# Shaping a minibinder against an ABM domain-containing protein

Our target was an ABM domain-containing protein, or possibly one domain of it. The site consisted mostly of loops, rich in prolines and mixing hydrophobic with charged side chains.

The target sequence: MIIRIWEAQVAPQRADAFCARLAASVLPGLDAWDGFLGGELLRACSDGDHRVRMITRWRDEEALRAYAGPMWRIRPVWSEGELHELEHPPTVAHFHSLSRREREAARPAAAG

The starting minibinder, 77 residues long: SIDREKVRKGNEKNIAFVKKNKDVKDKEVEYVLSLIEGGIRMLDNLEDDDLKEYLKYLLKKAKDIGAYDEVKKNLSQ

Computed backbone of the complex, before any changes:
């Protein structure tokens, strides 16, 4: 499993609309790609910080290559015109998932 | 077989050319620089077919910023 982190700095006046479009359209649209395992859209917590990250999980390199092409290691995927909404070109980085731990939610009734 | 050392050295010249002759605040220019730098980092990880596609894509994006001829020249030397 490969974790792909897409990151961009969005122009301040466009940030809300840009994030809404990513959440409503771009991230859900990834469900159509074979080997896509899920993702999460993130926005920086601090006011005035307009960094956005899309974290996606992919079965293998073949899946990423099908999605982003032979240059998947360095090529972001974006729609036409998105570059004008950004302060800089987006970046991508990739990681193998070595370990993942989920803390199990507390069970208010399970102790009975 | 593609000579990766030639591509690496050509792309080092391409960084210098683009920084000297293009407006690096232009986002398309900045993207071409990121492609050149990323290509240098990934040269040993790309099989020959993937490297050919990288060079085609780099030249396409270089054309968008008016740098096609010089970028192609530096990659062929």
């Amino acid at each position: 499993m490969i974790i792909r982190i897409w990151e961009a700095q969005v122009a301040p006046q466009r940030a809300d609309a840009f994030c809404a479009r990513l959440a409503a359209s771009v991230l859900p649209g990834l469900d159509a790609w074979d080997g896509f395992l899920g993702g999460e859209l993130l926005r920086a917590c601090s006011d005035g910080d307009h960094r956005v990250r899309m974290i996606t999980r992919w079965r293998d390199e073949e899946a990423l290559r099908a999605y982003a092409g032979p240059m998947w290691r360095i090529r972001p995927v974006w729609s036409e015109g998105e570059l004008h909404e950004l302060e800089h070109p987006p970046t991508v980085a990739h990681f193998h998932s070595l370990s993942r731990r989920e803390r199990e939610a507390a069970r208010p009734a399970a102790a009975g | 077989s593609i000579d990766r050392e030639k591509v690496r050295k050509g792309n080092e010249k391409n960084i210098a050319f683009v920084k000297k002759n293009k407006d690096v605040k232009d986002k398309e220019v900045e993207y071409v620089l990121s492609l050149i730098e990323g290509g240098i980092r990934m040269l040993d990880n790309l099989e020959d077919d993937d490297l050919k596609e990288y060079l085609k894509y780099l030249l396409k994006k270089a054309k968008d910023i008016g740098a096609y001829d010089e970028v192609k020249k530096n990659l062929s030397q």

Every structure and change in binding described here was predicted, and none was measured. In each round, a script made replacements in the running best. Replaced residues always belonged to the binder, and the partners they touched to the target.

## Contacts along helices 2 and 3

Round 1 changed Asp50 to Asn in helix 3. The aspartate had formed a salt bridge with the target's Arg65 and rested against Pro70. Predicted affinity fell, and the variant could not be placed reliably. Asparagine is similar in size but neutral, so the charge probably mattered.

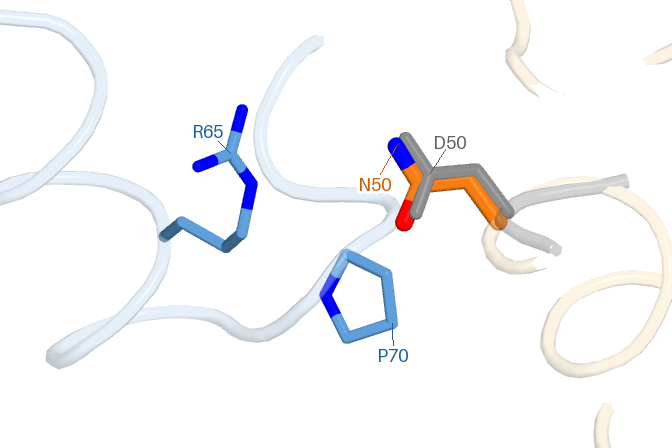
Asp50 to Asn, with the old side chain in gray, the new one in orange, and target Arg65 and Pro70 in blue. Only one of the repeated predictions is pictured each time, with dashes for its possible hydrogen bonds; the text goes by what most predictions agree on, which may be fewer bonds.

Round 2 made two replacements in helix 2, Glu30 to Arg and Gly39 to Leu. Glu30 had hydrogen-bonded to His88 and lain against it and Pro89, while Gly39 grazed Ile74. Predicted binding was far weaker. No dependable pose emerged, and charge reversal, added bulk or both could have been responsible.

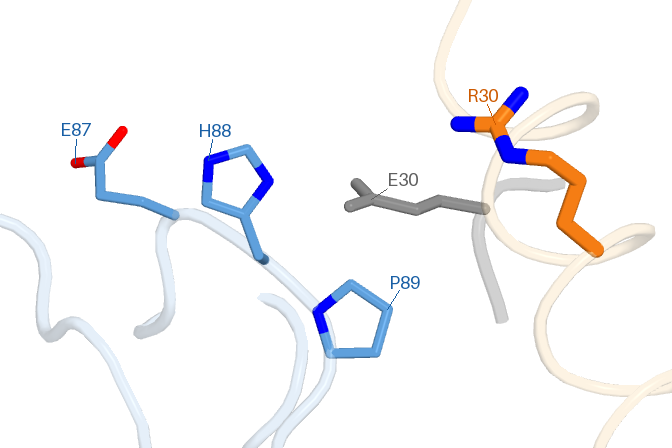
Glu30 to Arg, overlaid on the earlier pose beside target Glu87, His88 and Pro89.

Round 3 tried Lys27 to Glu. This helix 2 lysine had hydrogen-bonded to the backbone of Leu83, His84 and Leu86 and leaned on Leu83 and Glu87. The replacement was predicted to diminish binding and left the pose uncertain. Glutamate cannot donate hydrogen bonds to backbone carbonyls, a likely reason.

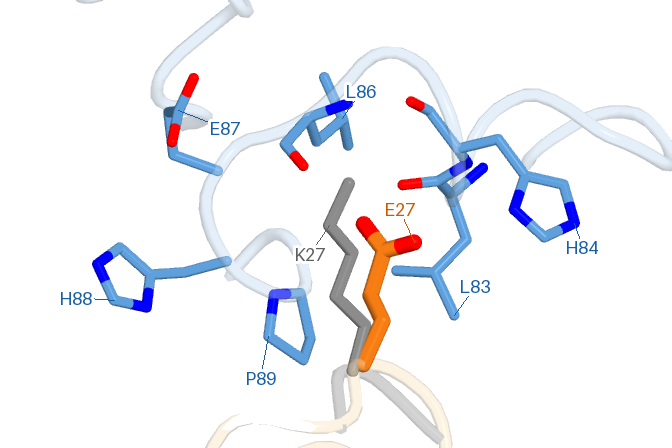
Lys27 to Glu, set on the earlier pose near target Leu83, His84, Leu86 and Glu87.

Round 4 combined Lys27 to Arg, Met42 to Asp and Glu53 to Arg. Lys27 had held that same backbone, Met42 had touched Arg73, and Glu53 had met Pro70. Predicted affinity dropped. Without a trustworthy pose, no replacement could be singled out.

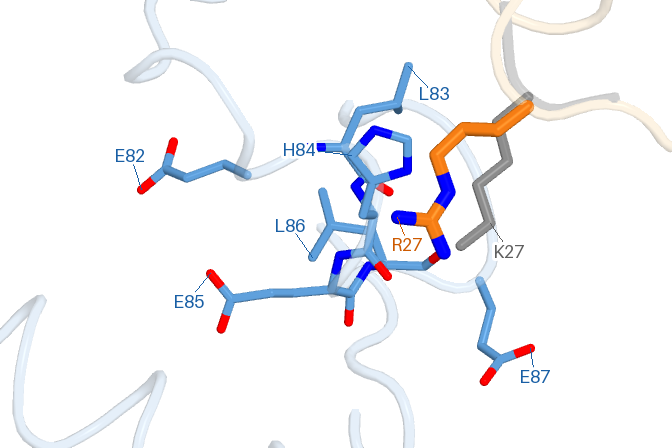
Lys27 to Arg, superimposed on the earlier pose along target Glu82 through Glu87.

Round 5 brought Glu30 to Ser, Tyr31 to Phe and Glu53 to Arg. The glutamates had contacted His88, Pro89 and Pro70, and Tyr31 had nestled against Pro76, Trp78 and Pro89. The modelled interface deteriorated sharply, with no clear placement. Phenylalanine kept the ring, so the cost may have come from the missing hydroxyl or either glutamate replacement.

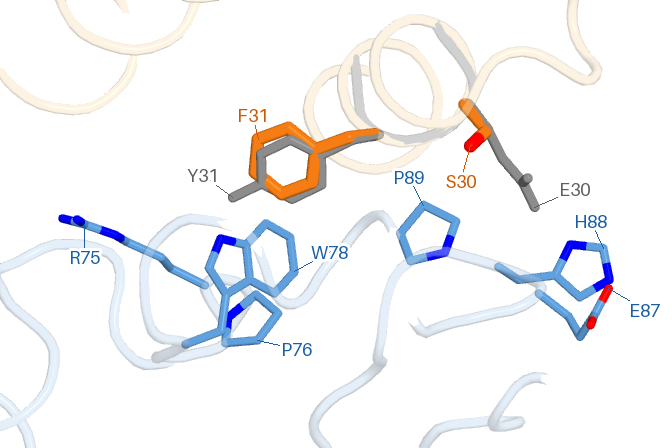
Tyr31 to Phe and Glu30 to Ser on the earlier pose, with target Pro76, Trp78, His88 and Pro89.

Round 6 joined Glu30 to Ser with Tyr31 to Ile and Gly38 to Leu. The first two positions had covered His88 and the prolines near Trp78, whereas Gly38 only brushed Ile74. Predicted binding was weaker, and the pose was unresolved. Nothing in the contacts explained why this cost less than round 5.

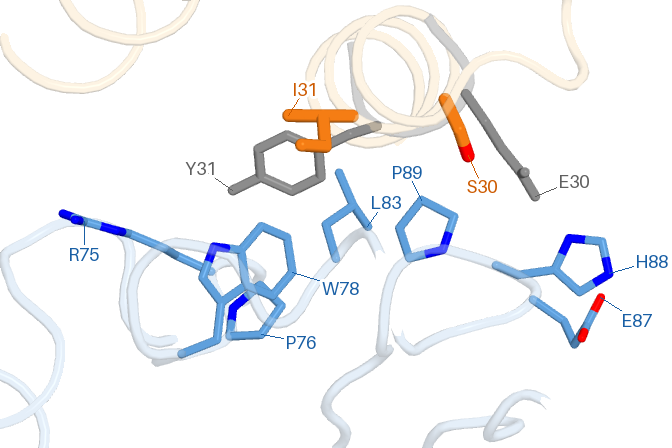
Tyr31 to Ile and Glu30 to Ser on the earlier pose, facing target Pro76, Trp78, His88 and Pro89.

## Around the target's Pro90, Arg73 and Ile74

Round 7, still working from the starting design, changed Ser34 to Gln in helix 2. The serine had made no lasting contact. Predicted affinity rose, and the variant became the running best. Gln34 hydrogen-bonded to the backbone of Pro90, presumably because its longer side chain spanned a gap that serine could not.

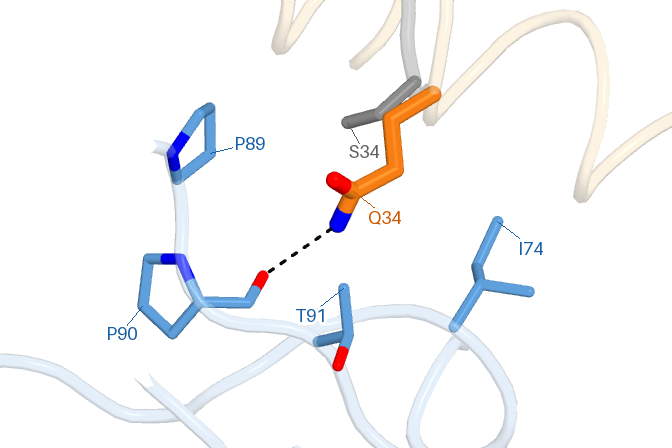
Ser34 to Gln, with target Ile74, Pro89, Pro90 and Thr91.

Round 8 altered the end of helix 2 and the following loop: Asn45 to Glu, Leu46 to Tyr and Glu47 to Ser. None had engaged the target consistently. The modelled interface improved, and all three were carried forward. Glu45 lay against Arg73, Tyr46 skimmed Pro70, Met71, Arg73 and Ile74, and Ser47 found no regular partner. An acid beside arginine and a broad ring plausibly extended the interface, though neither was tested alone.

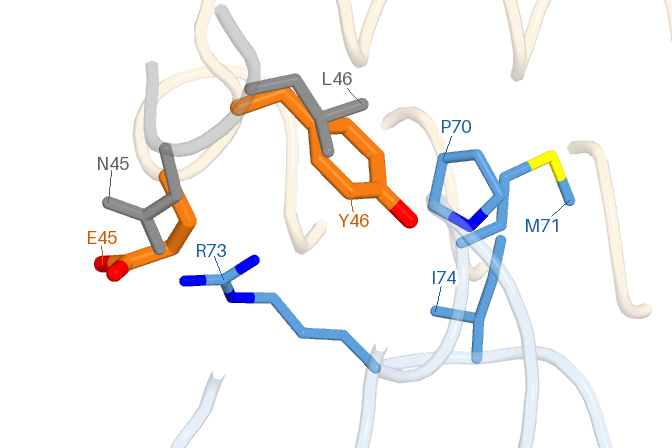
Leu46 to Tyr and Asn45 to Glu, near target Pro70, Met71, Arg73 and Ile74.

Round 9 paired Tyr31 to Arg with Gly38 to Ala, exchanging the ring on Pro76, Trp78 and Pro89 and the glycine near Ile74. Predicted affinity fell steeply, with no reliable pose. Aromatic rings pack well against proline, so losing the tyrosine was a reasonable suspect, although alanine may have contributed.

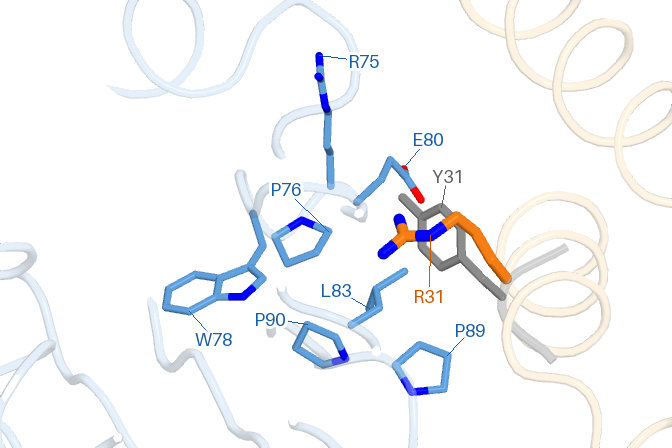
Tyr31 to Arg, among target Arg75, Pro76, Trp78 and Pro89.

Round 10 made Tyr31 to Val, Leu35 to Asn and Gly38 to Trp. Tyr31 had occupied its proline-rich patch, and the other two had lightly touched Ile74. The combination was predicted to diminish binding greatly. Its placement was uncertain, leaving lost packing and crowding by tryptophan as possible causes.

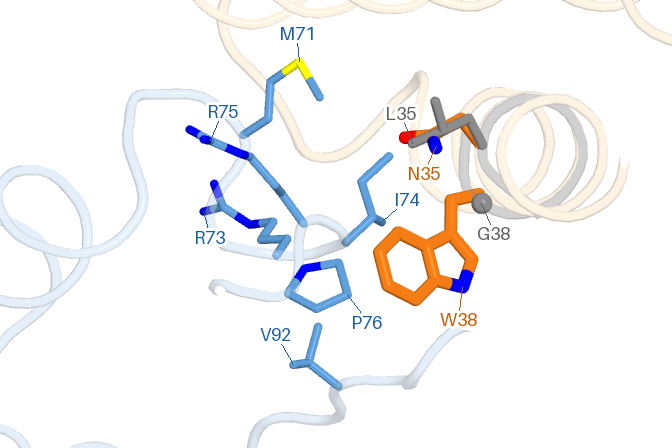
Gly38 to Trp and Leu35 to Asn, overlaid on the earlier pose by target Met71, Arg73 and Ile74.

Round 11 introduced Met42 to His in helix 2 and Leu55 to Arg in helix 3. Met42 had rested on Arg73, while Leu55 had no stable partner. Predicted binding was stronger, and both joined the running best. His42 contacted Arg73 and Ile74, and the binder's Leu35 now settled onto Ile74. A snugger fit there may explain the gain, though an indirect effect of Arg55, which also lacked a partner, remained possible.

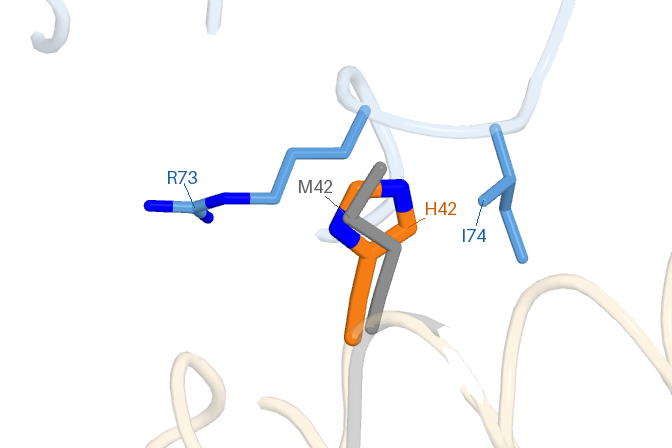
Met42 to His, beside target Arg73 and Ile74.

## Facing the target's His88 and Pro89

Round 12 changed Glu30 to Asp, at the residue that hydrogen-bonded to His88 and touched Pro89. The modelled interface deteriorated. Asp30 still met Pro89 but lost His88. With the charge unchanged, the shorter reach was the probable cause.

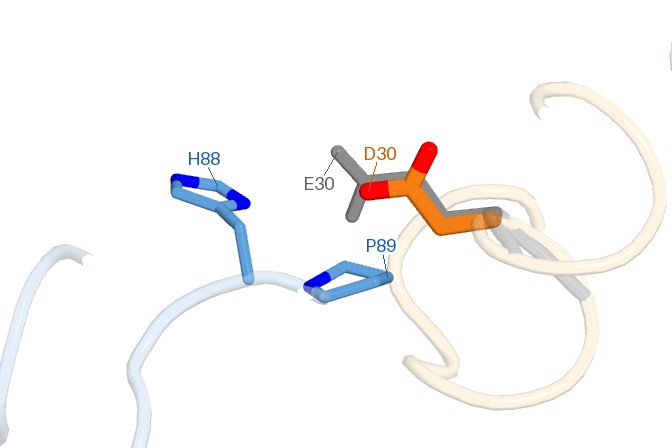
Glu30 to Asp, with target His88 and Pro89.

Round 13 combined Glu30 to Trp, Tyr31 to Arg and Tyr46 to Arg. The first two had covered His88, Pro89, Pro76 and Trp78, and Tyr46 by now lay firmly on Met71 and Arg73. Predicted binding was much weaker. No convincing pose remained, perhaps because several contacts were disturbed together.

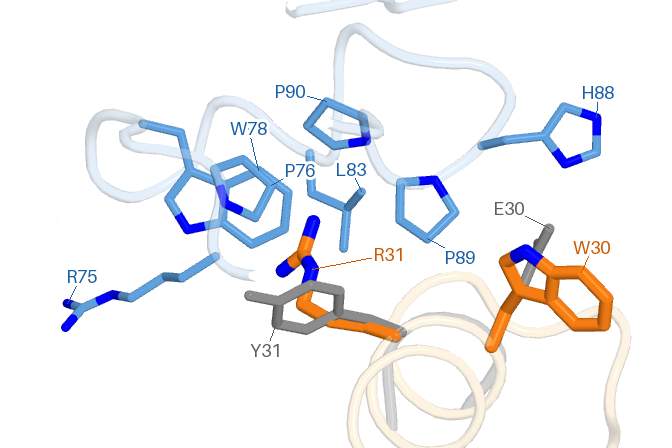
Glu30 to Trp and Tyr31 to Arg on the earlier pose, near target Pro76, Trp78, His88 and Pro89.

Round 14 tried Glu30 to Tyr and Tyr31 to Val, replacing the partner of His88 and the ring against Pro76, Trp78 and Pro89. Predicted affinity plunged. Tyr30 touched His88 and Pro89 without the hydrogen bond, and Val31 retained only Pro89. Valine seemed too small to span the patch, but either loss could have mattered.

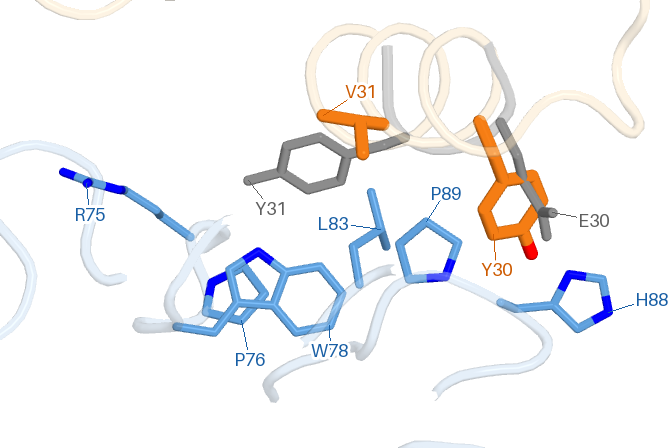
Tyr31 to Val and Glu30 to Tyr, opposite target Pro76, Trp78, His88 and Pro89.

Round 15 tested Glu30 to Arg alone, again at the contact with His88 and Pro89. It was predicted to diminish binding. Arg30 hydrogen-bonded to His88 and touched Pro89, but no longer packed against the histidine. A hydrogen bond alone was apparently insufficient, and glutamate's fit or charge probably counted too.

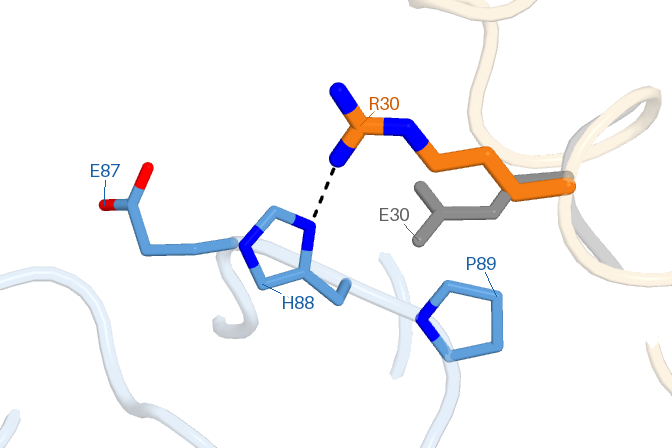
Glu30 to Arg, alongside target Glu87, His88 and Pro89.

## Beside the target's Pro70 and Leu83

Round 16 changed Glu53 to Leu, where helix 3 leaned on Pro70. The modelled interface deteriorated severely, and the binder had no well-defined position. The proline contact did not by itself explain so large an effect.

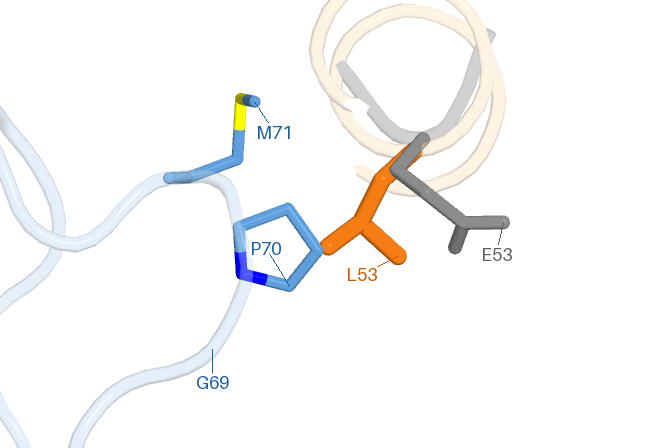
Glu53 to Leu, set on the earlier pose by target Gly69, Pro70 and Met71.

Round 17 changed Glu28 to Met, at a helix 2 position that just reached Leu83. Predicted binding was essentially unchanged, and the replacement was not kept. Met28 only brushed Glu80 and Leu83, suggesting a peripheral position.

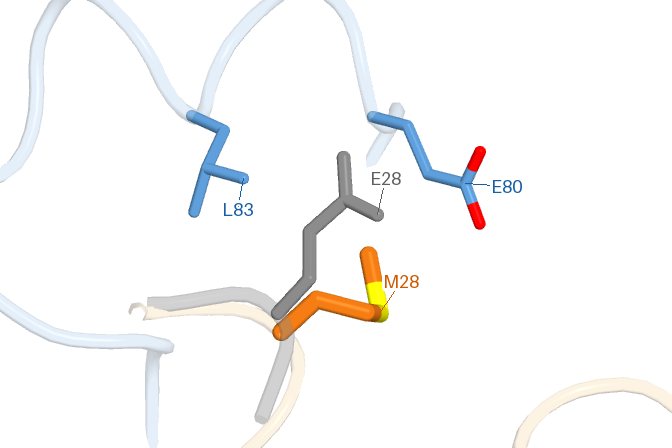
Glu28 to Met, near target Glu80 and Leu83.

## The whole interface

The best design overall came from round 11. It carried Ser34 to Gln, Met42 to His, Asn45 to Glu, Leu46 to Tyr, Glu47 to Ser and Leu55 to Arg. Its predicted binding was far stronger than at the start, and its interface was modelled with confidence.

Its sequence: SIDREKVRKGNEKNIAFVKKNKDVKDKEVEYVLQLIEGGIRHLDEYSDDDLKEYRKYLLKKAKDIGAYDEVKKNLSQ

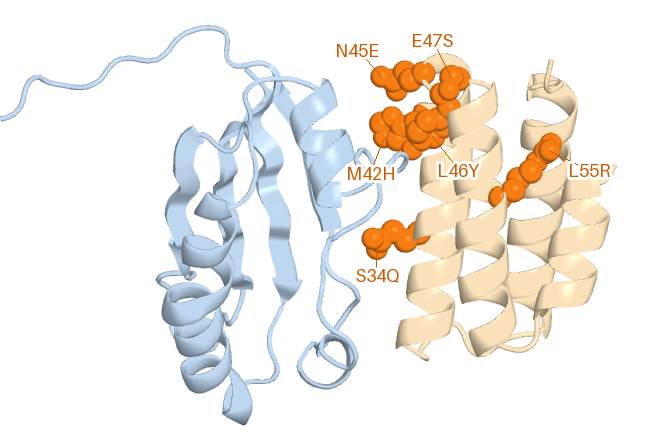
The final complex, with the target pale blue, the binder pale orange, and side chains that differ from the start as orange spheres.

So what did this target want? On binder helix 2, the predictions favored hydrogen-bond donors able to reach the target's backbone: Lys27 for Leu83 and Leu86, and Gln34 for Pro90. They preferred glutamate at position 30 for His88. They also appeared to favor Tyr31 against Pro76, Trp78 and Pro89, although it was never replaced alone.

Around the target's Met71, Arg73 and Ile74, the favored design offered hydrophobic Leu35, the rings of His42 and Tyr46, and Glu45, which formed a salt bridge with Arg73 in the final model. Support for these came only from combined replacements. On helix 3, the predictions favored acids, Asp50 for Arg65 and Glu53 beside Pro70. The binder's Tyr54 covered Met71 and Ile74, and its Tyr57 met Arg75, but neither was varied.

The predictions argued against reversing the charge of Lys27, shortening Glu30 or making it positive, neutralizing Asp50, and putting leucine at position 53. Replacing Tyr31 or enlarging Gly38 or Gly39 also accompanied weaker predicted binding, though always alongside other changes.